Q: The target is a putative L-shaped tail fiber protein from a prokaryotic dsDNA virus: MSAGYYHFIIEQGATFRHTLTLKDSAGSLVNLTGYTGAEMDLRKNQDDSSEVLTLTTGNSRITLGGSAGTVILEISATDTASLTVGDGVYDLELTDANSKIYRIMEGTYSVRGNTSR

The starting design is an 80-residue minibinder: MSDDDEDDPFYNTLIEIQFDGPFVIQRVRRIRRPDEDGYEDDFYAIYRKGKDGRFYPLAYARTEEEAREIVRRFKERLRR

Computed backbone of the complex, before any changes:
């Protein structure tokens, strides 16, 4: 487990889906209504110029839940089957109505191969 | 053998992220099956966000009250 961040496990050939709920310091849901987008970039290394895969609201891999404060991350089973086994890094950023960018999560991920074959 | 179980834990993992200044309380819940009661995992991980933007682990807790108490204790240490 990497220090300070959440570590995602991606199983090849399985749907990857996680729901994040954002809360402010008072414990209230962060209202994401009006946010224009979100992006999560998977890279093999921090210095790589090319992403392994990009999740965005535009490609339907990120869904923002408005007043529910949710961020749903999803990679189809077809896409996870095409990922190379190995480890990588990611960050997740949201863009509000004023084009301000917020980094809300960072970490590492591992792609694991199919198990029962 | 359980390799055909479509309610694998990562489908049911819920993450809450609460920001409190430099502190982050992350609740992780995992449901073994959508139609069963209870959680296989339900815990809180507490982090401090450094100036470098990285998250440094501080503790784990089983309840929200315990997690908030841990953050309160670290905030007190910062004021000293």
């Amino acid at each position: 487990m990497s220090a300070g961040y959440y570590h995602f496990i991606i199983e090849q050939g399985a749907t990857f889906r996680h729901t994040l709920t954002l809360k402010d310091s008072a414990g209230s849901l962060v209202n994401l209504t009006g946010y224009t987008g979100a992006e999560m970039d998977l890279r093999k290394n921090q210095d790589d110029s090319s992403e392994v895969l990009t999740l965005t609201t535009g490609n339907s891999r990120i869904t923002l839940g408005g007043s529910a404060g949710t961020v749903i991350l999803e990679i189809s089973a077809t896409d996870t089957a095409s990922l190379t086994v190995g480890d990588g890094v990611y960050d997740l950023e949201l863009t509000d109505a004023n084009s301000k960018i917020y980094r809300i999560m960072e970490g590492t991920y591992s792609v694991r191969g199919n198990t029962s074959r | 053998m359980s390799d055909d179980d479509e309610d694998d834990p990562f489908y049911n993992t819920l993450i809450e992220i609460q920001f409190d200044g430099p502190f982050v309380i992350q609740r992780v819940r995992r449901i073994r099956r959508p139609d069963e009661d209870g959680y296989e995992d339900d815990f809180y991980a507490i982090y401090r966000k450094g100036k470098d933007g990285r998250f440094y682990p501080l503790a784990y807790a089983r309840t929200e009250e315990e997690a908030r108490e841990i953050v309160r204790r670290f905030k007190e240490r910062l004021r000293r």

Where do they meet?

A: The binder's first strand pairs with the target backbone from T19 to S25, while its side chains reach target Y6, L22, I104 and M105. All structures and outcomes here are model predictions, so experiments could disagree.

Q: Binder Q18 rests against target K23 and hydrogen-bonds to the backbone of target D24. What does Q18D do?

A: It is predicted to be deleterious, and the variant cannot be placed reliably. A negative charge near target D24 may be unfavorable.

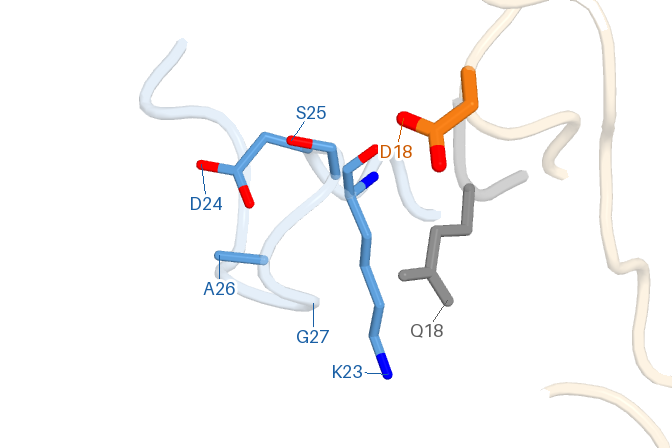
Q18D overlaid on the parent's pose, with the old side chain gray, the new one orange, and target K23, D24 and S25 blue. Dashes in these pictures mark polar contacts in a single prediction; the description keeps to bonds found in a majority of the models.

Q: And I17P? The isoleucine touches target L22 and M105, and its backbone pairs with target T21 and K23.

A: Predicted binding is reduced, with no dependable pose. Proline lacks an amide hydrogen, so it probably interrupts the pairing.

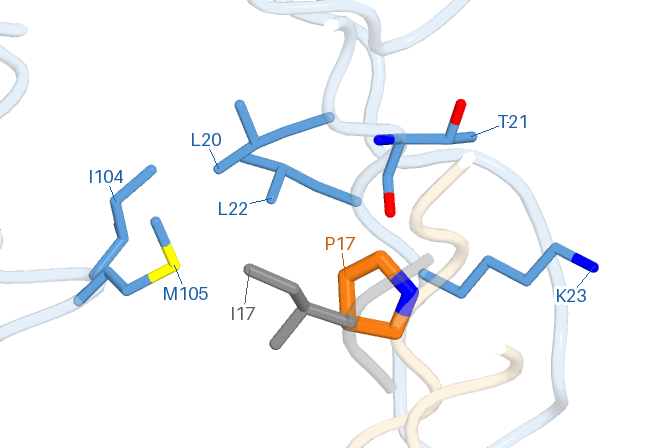
I17P overlaid on the parent's pose, near target T21, L22 and K23.

Q: Binder F19 contacts target I104 and pairs with target K23 and S25. What about F19Y?

A: It is predicted to be neutral and is not kept. Tyrosine preserves the pairing, touches target S2, A3 and L22, and bonds to the backbone of target I104. Either ring seems to fit.

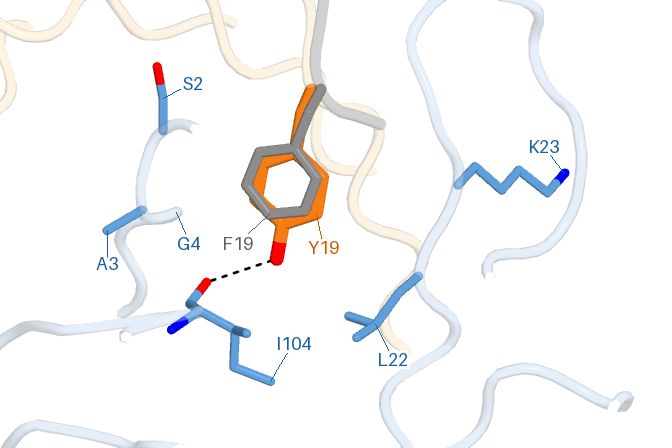
F19Y beside target S2, A3, L22 and I104.

Q: Binder Y11 has no consistent partner. How does Y11N fare?

A: It ranks better and becomes the parent. Asparagine only grazes target T15 through H18, so the benefit may be indirect: binder I15, V28 and F55 gain contacts with target F8, Y6 and I104, respectively.

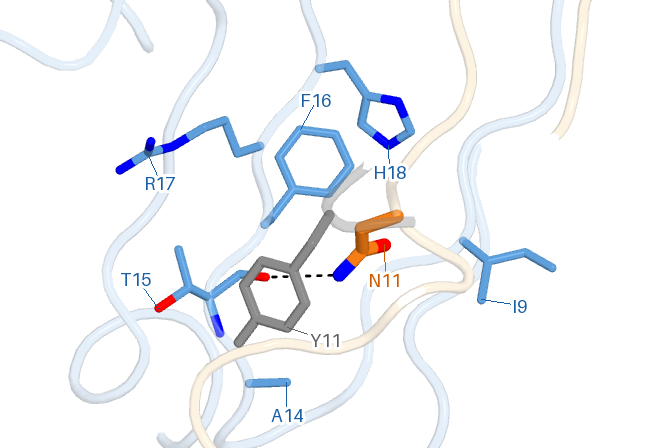
Y11N beside target T15 through H18.

Q: What about E16S, F19K and R54Y together? Binder E16 and R54 form salt bridges with target K23 and E106, while F19 lies against target L22 and I104.

A: They are expected to hurt, and the placement is uncertain. Losing the bridges or the aromatic packing could each be responsible.

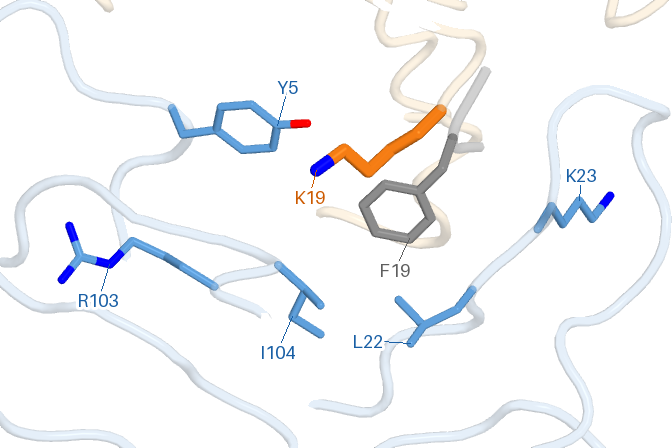
F19K near target L22, K23 and I104.

Q: And D20E, V24I and F55Y? Binder D20 touches target S25, V24 grazes target Y5, and F55 contacts target Y5, I104 and E106.

A: This variant is predicted to bind more weakly. E20 still touches target S25 and I24 meets target Y5, but Y55 loses target I104. No single mutation can be blamed from this alone.

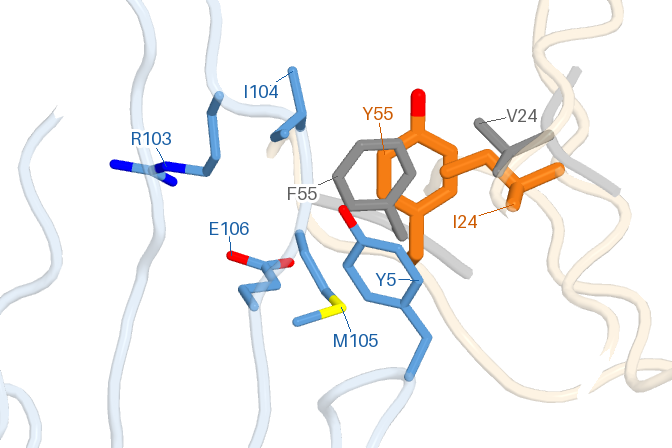
F55Y and V24I near target Y5, I104 and E106.

Q: What if E16H replaces the glutamate that bridges to target K23?

A: Predicted binding is sharply reduced, and no trustworthy pose emerges. Histidine offers no negative charge, suggesting that the salt bridge matters.

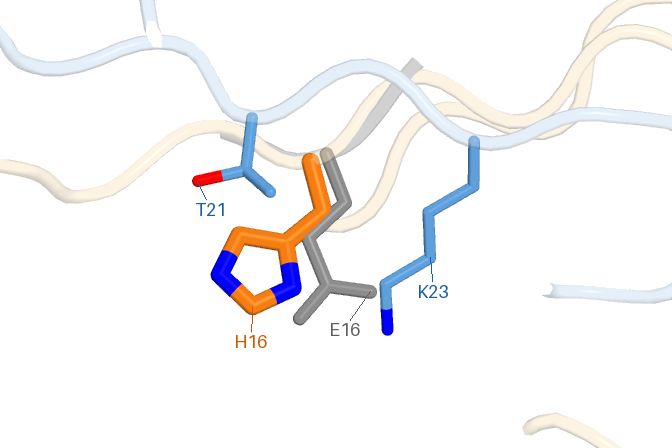
E16H near target T21 and K23.

Q: And V24I alone, where valine just brushes target Y5?

A: Predicted binding is essentially unchanged, so the parent stays. Isoleucine settles against target Y5, while binder F55 loses target I104. The earlier triple's setback therefore probably involves D20E or F55Y.

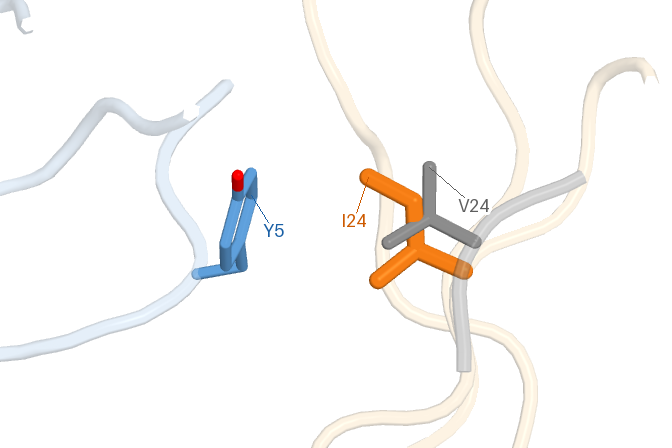
V24I beside target Y5.

Q: Binder F55 lies against target Y5, I104 and E106, with a backbone hydrogen bond to that glutamate. What does F55H do?

A: It is predicted to be beneficial and is carried forward. Histidine keeps target Y5 and E106 as neighbors in a shifted pose. Binder T13 gains bonds to target H18 and T19, while binder R54 loses its salt bridge. The smaller, polar ring may allow better strand pairing.

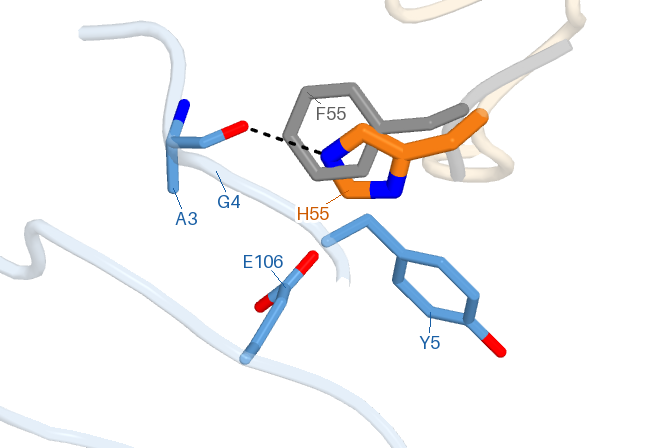
F55H near target Y5 and E106, with the old binder overlaid on the new pose.

Q: Binder L14 hardly reaches target T19. What about L14P?

A: It ranks about the same, so leucine stays. Proline nestles among target Y6, F8 and L20, but binder I15 loses target Y6 and F8, and binder T13 unpairs from target T19. Gains and losses may cancel.

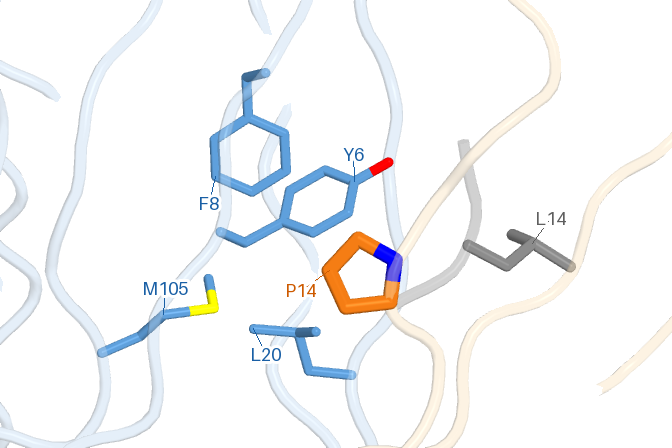
L14P near target Y6, F8 and L20, with the old binder overlaid on the new pose.

Q: How about F19M, Y47K and K49R? Binder F19 touches target A3, L22 and I104, Y47 skims target Y5, and K49 bridges to target E106.

A: The set is predicted to be strongly deleterious, leaving the pose unresolved. Losing the F19 ring is one plausible cause, but it is not isolated.

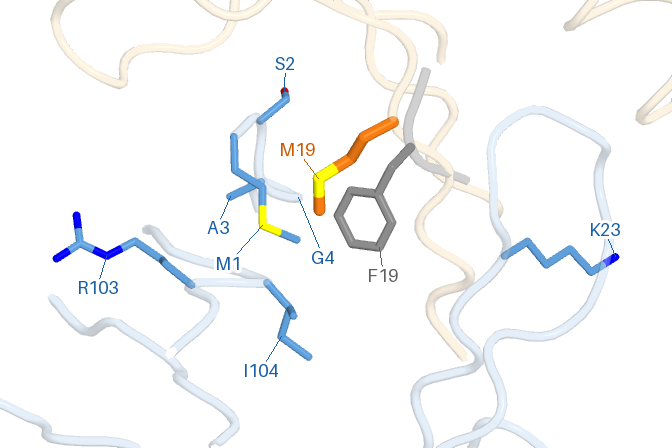
F19M overlaid on the parent's pose, near target A3, K23 and I104.

Q: Binder I17 sits among target G4, L22 and M105. What happens with I17Y?

A: It ranks far worse, without a reliable placement. Tyrosine is probably too bulky or polar for this hydrophobic spot.

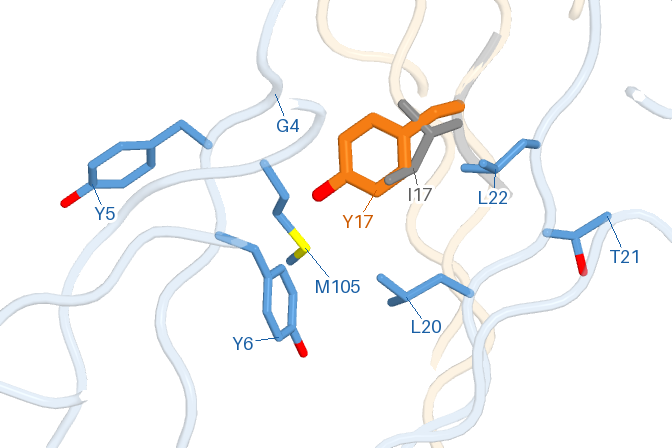
I17Y near target G4, L22 and M105.

Q: And T13S, Q18I and A59G? Binder T13 bonds to target H18 and T19. Q18 touches target K23 and bonds to the backbone of target D24 and S25, while A59 has no stable contact.

A: Predicted binding is improved, making this the parent. I18 lies along target K23, S13 makes only glancing contacts, and G59 has no steady partner. Binder L14 gains backbone bonds to target Y6 and H18, which may help, though credit belongs to the set. Since glutamine's bonds appear dispensable, Q18D more likely suffers from its charge.

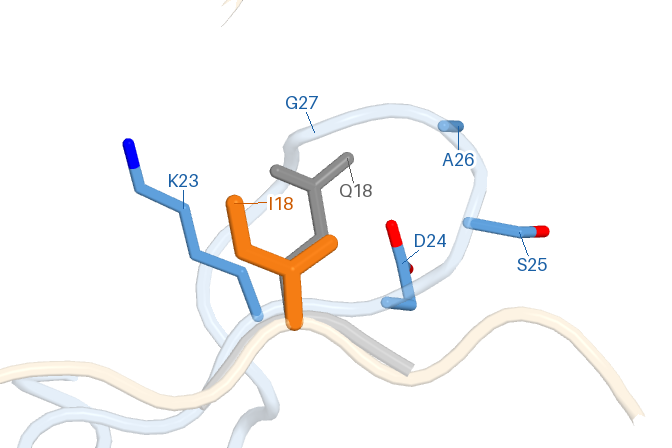
Q18I beside target K23, D24 and S25.

Q: What about F19S, P22V and R68Q? Binder F19 contacts target M1, L22 and I104, P22 grazes target S2, and helix residue R68 bonds to the backbone of target D24 and S25.

A: The variant ranks worse. S19 and V22 bond to target S2, but serine misses target L22 and I104, and Q68 loses arginine's bonds. The new polar contacts apparently fail to compensate.

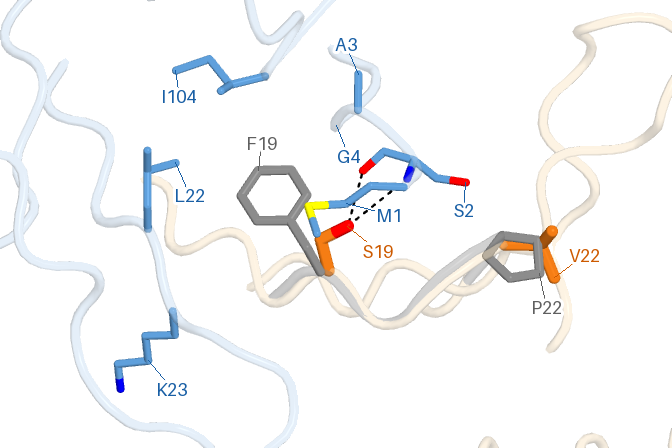
F19S and P22V near target S2, L22 and I104.

Q: And L14I, I18Q and V24A? Binder L14 touches target Y6, L20 and M105, I18 meets target K23, and V24 meets target G4.

A: Together they are expected to hurt. The pose shifts and Q18 regains its hydrogen bonds, but I14 and A24 scarcely reach the target. Lost hydrophobic packing may be the cost.

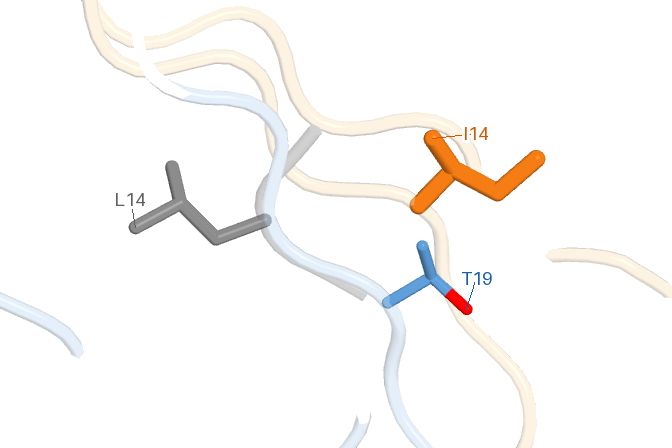
L14I near target T19, with the old binder overlaid on the new pose.

Q: How do I15A, F19R and P22H fare? Binder I15 pairs with target T21, F19 rests on target M1, L22 and I104, and P22 brushes target S2.

A: This variant is predicted to bind far more weakly, and its position is unclear. Arginine plausibly suits those hydrophobic neighbors poorly, though the other mutations may contribute.

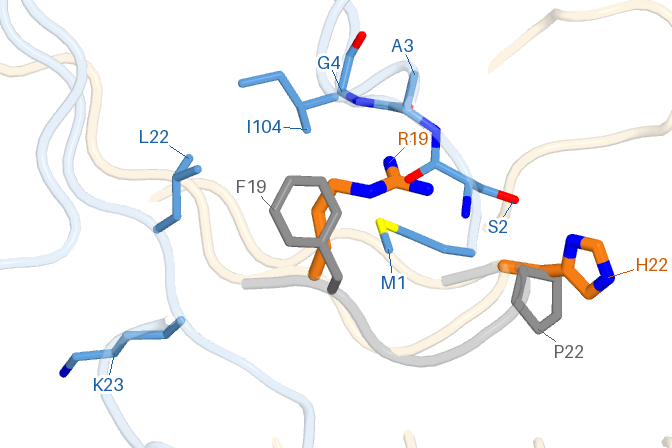
F19R and P22H overlaid on the parent's pose, near target S2, L22 and I104.

Q: What about N12D, L14P and V24T? Binder N12 skims target Y6, L14 contacts target Y6, H18, L20 and M105, and V24 touches target G4.

A: They are expected to help, and all are kept. P14 fits against target Y6, F8, H18 and L20, T24 retains target G4, and D12 remains peripheral. Binder S13 and H55 gain hydrogen bonds to target H18 and E106. L14P alone is predicted to be neutral in an earlier parent, so the gain may depend on its companions or the changed background.

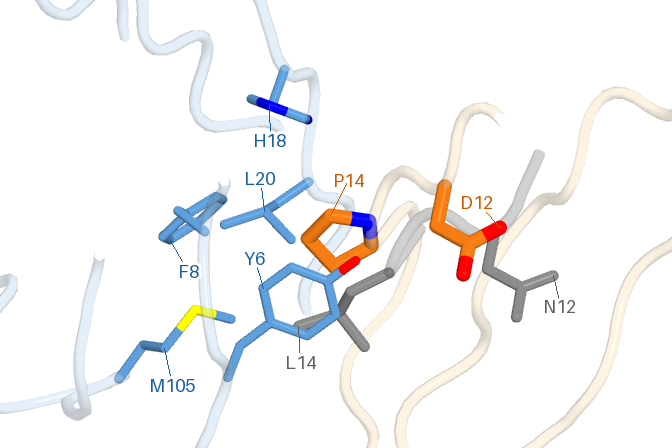
L14P and N12D near target Y6, F8, H18 and L20.

Q: Which design is best overall?

A: That variant, which ranks far better than the start. It carries Y11N, N12D, T13S, L14P, Q18I, V24T, F55H and A59G: MSDDDEDDPFNDSPIEIIFDGPFTIQRVRRIRRPDEDGYEDDFYAIYRKGKDGRHYPLGYARTEEEAREIVRRFKERLRR

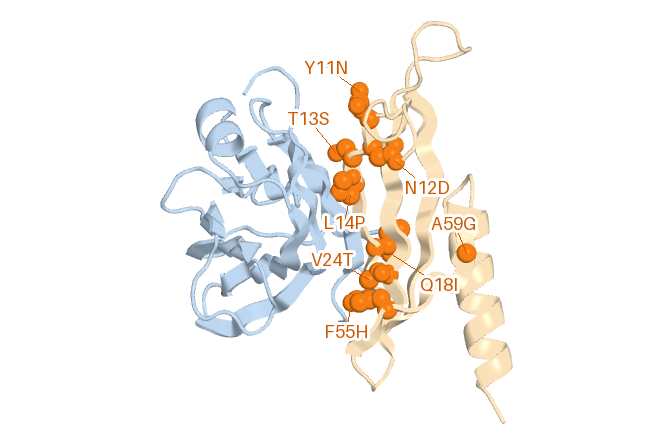
The final complex, with the target pale blue, the binder pale orange, and side chains that differ from the start as orange spheres.

Q: What does this target want from a binder?

A: The predictions favor a strand whose positions 15, 17 and 19 pair with the backbone of target T21, K23 and S25. Along it, they favor glutamate at 16 for target K23, isoleucine at 17 for target L22 and M105, and an aromatic ring at 19 for target L22 and I104. Histidine at binder position 55 suits target Y5 and E106. Proline at 14 and isoleucine at 18 supply nonpolar packing, though their gains appear only in combinations.

In the binder, the predictions argue against histidine at 16, proline or tyrosine at 17, and aspartate at 18. Removing the ring at 19 also looks risky, although every such variant carries other mutations.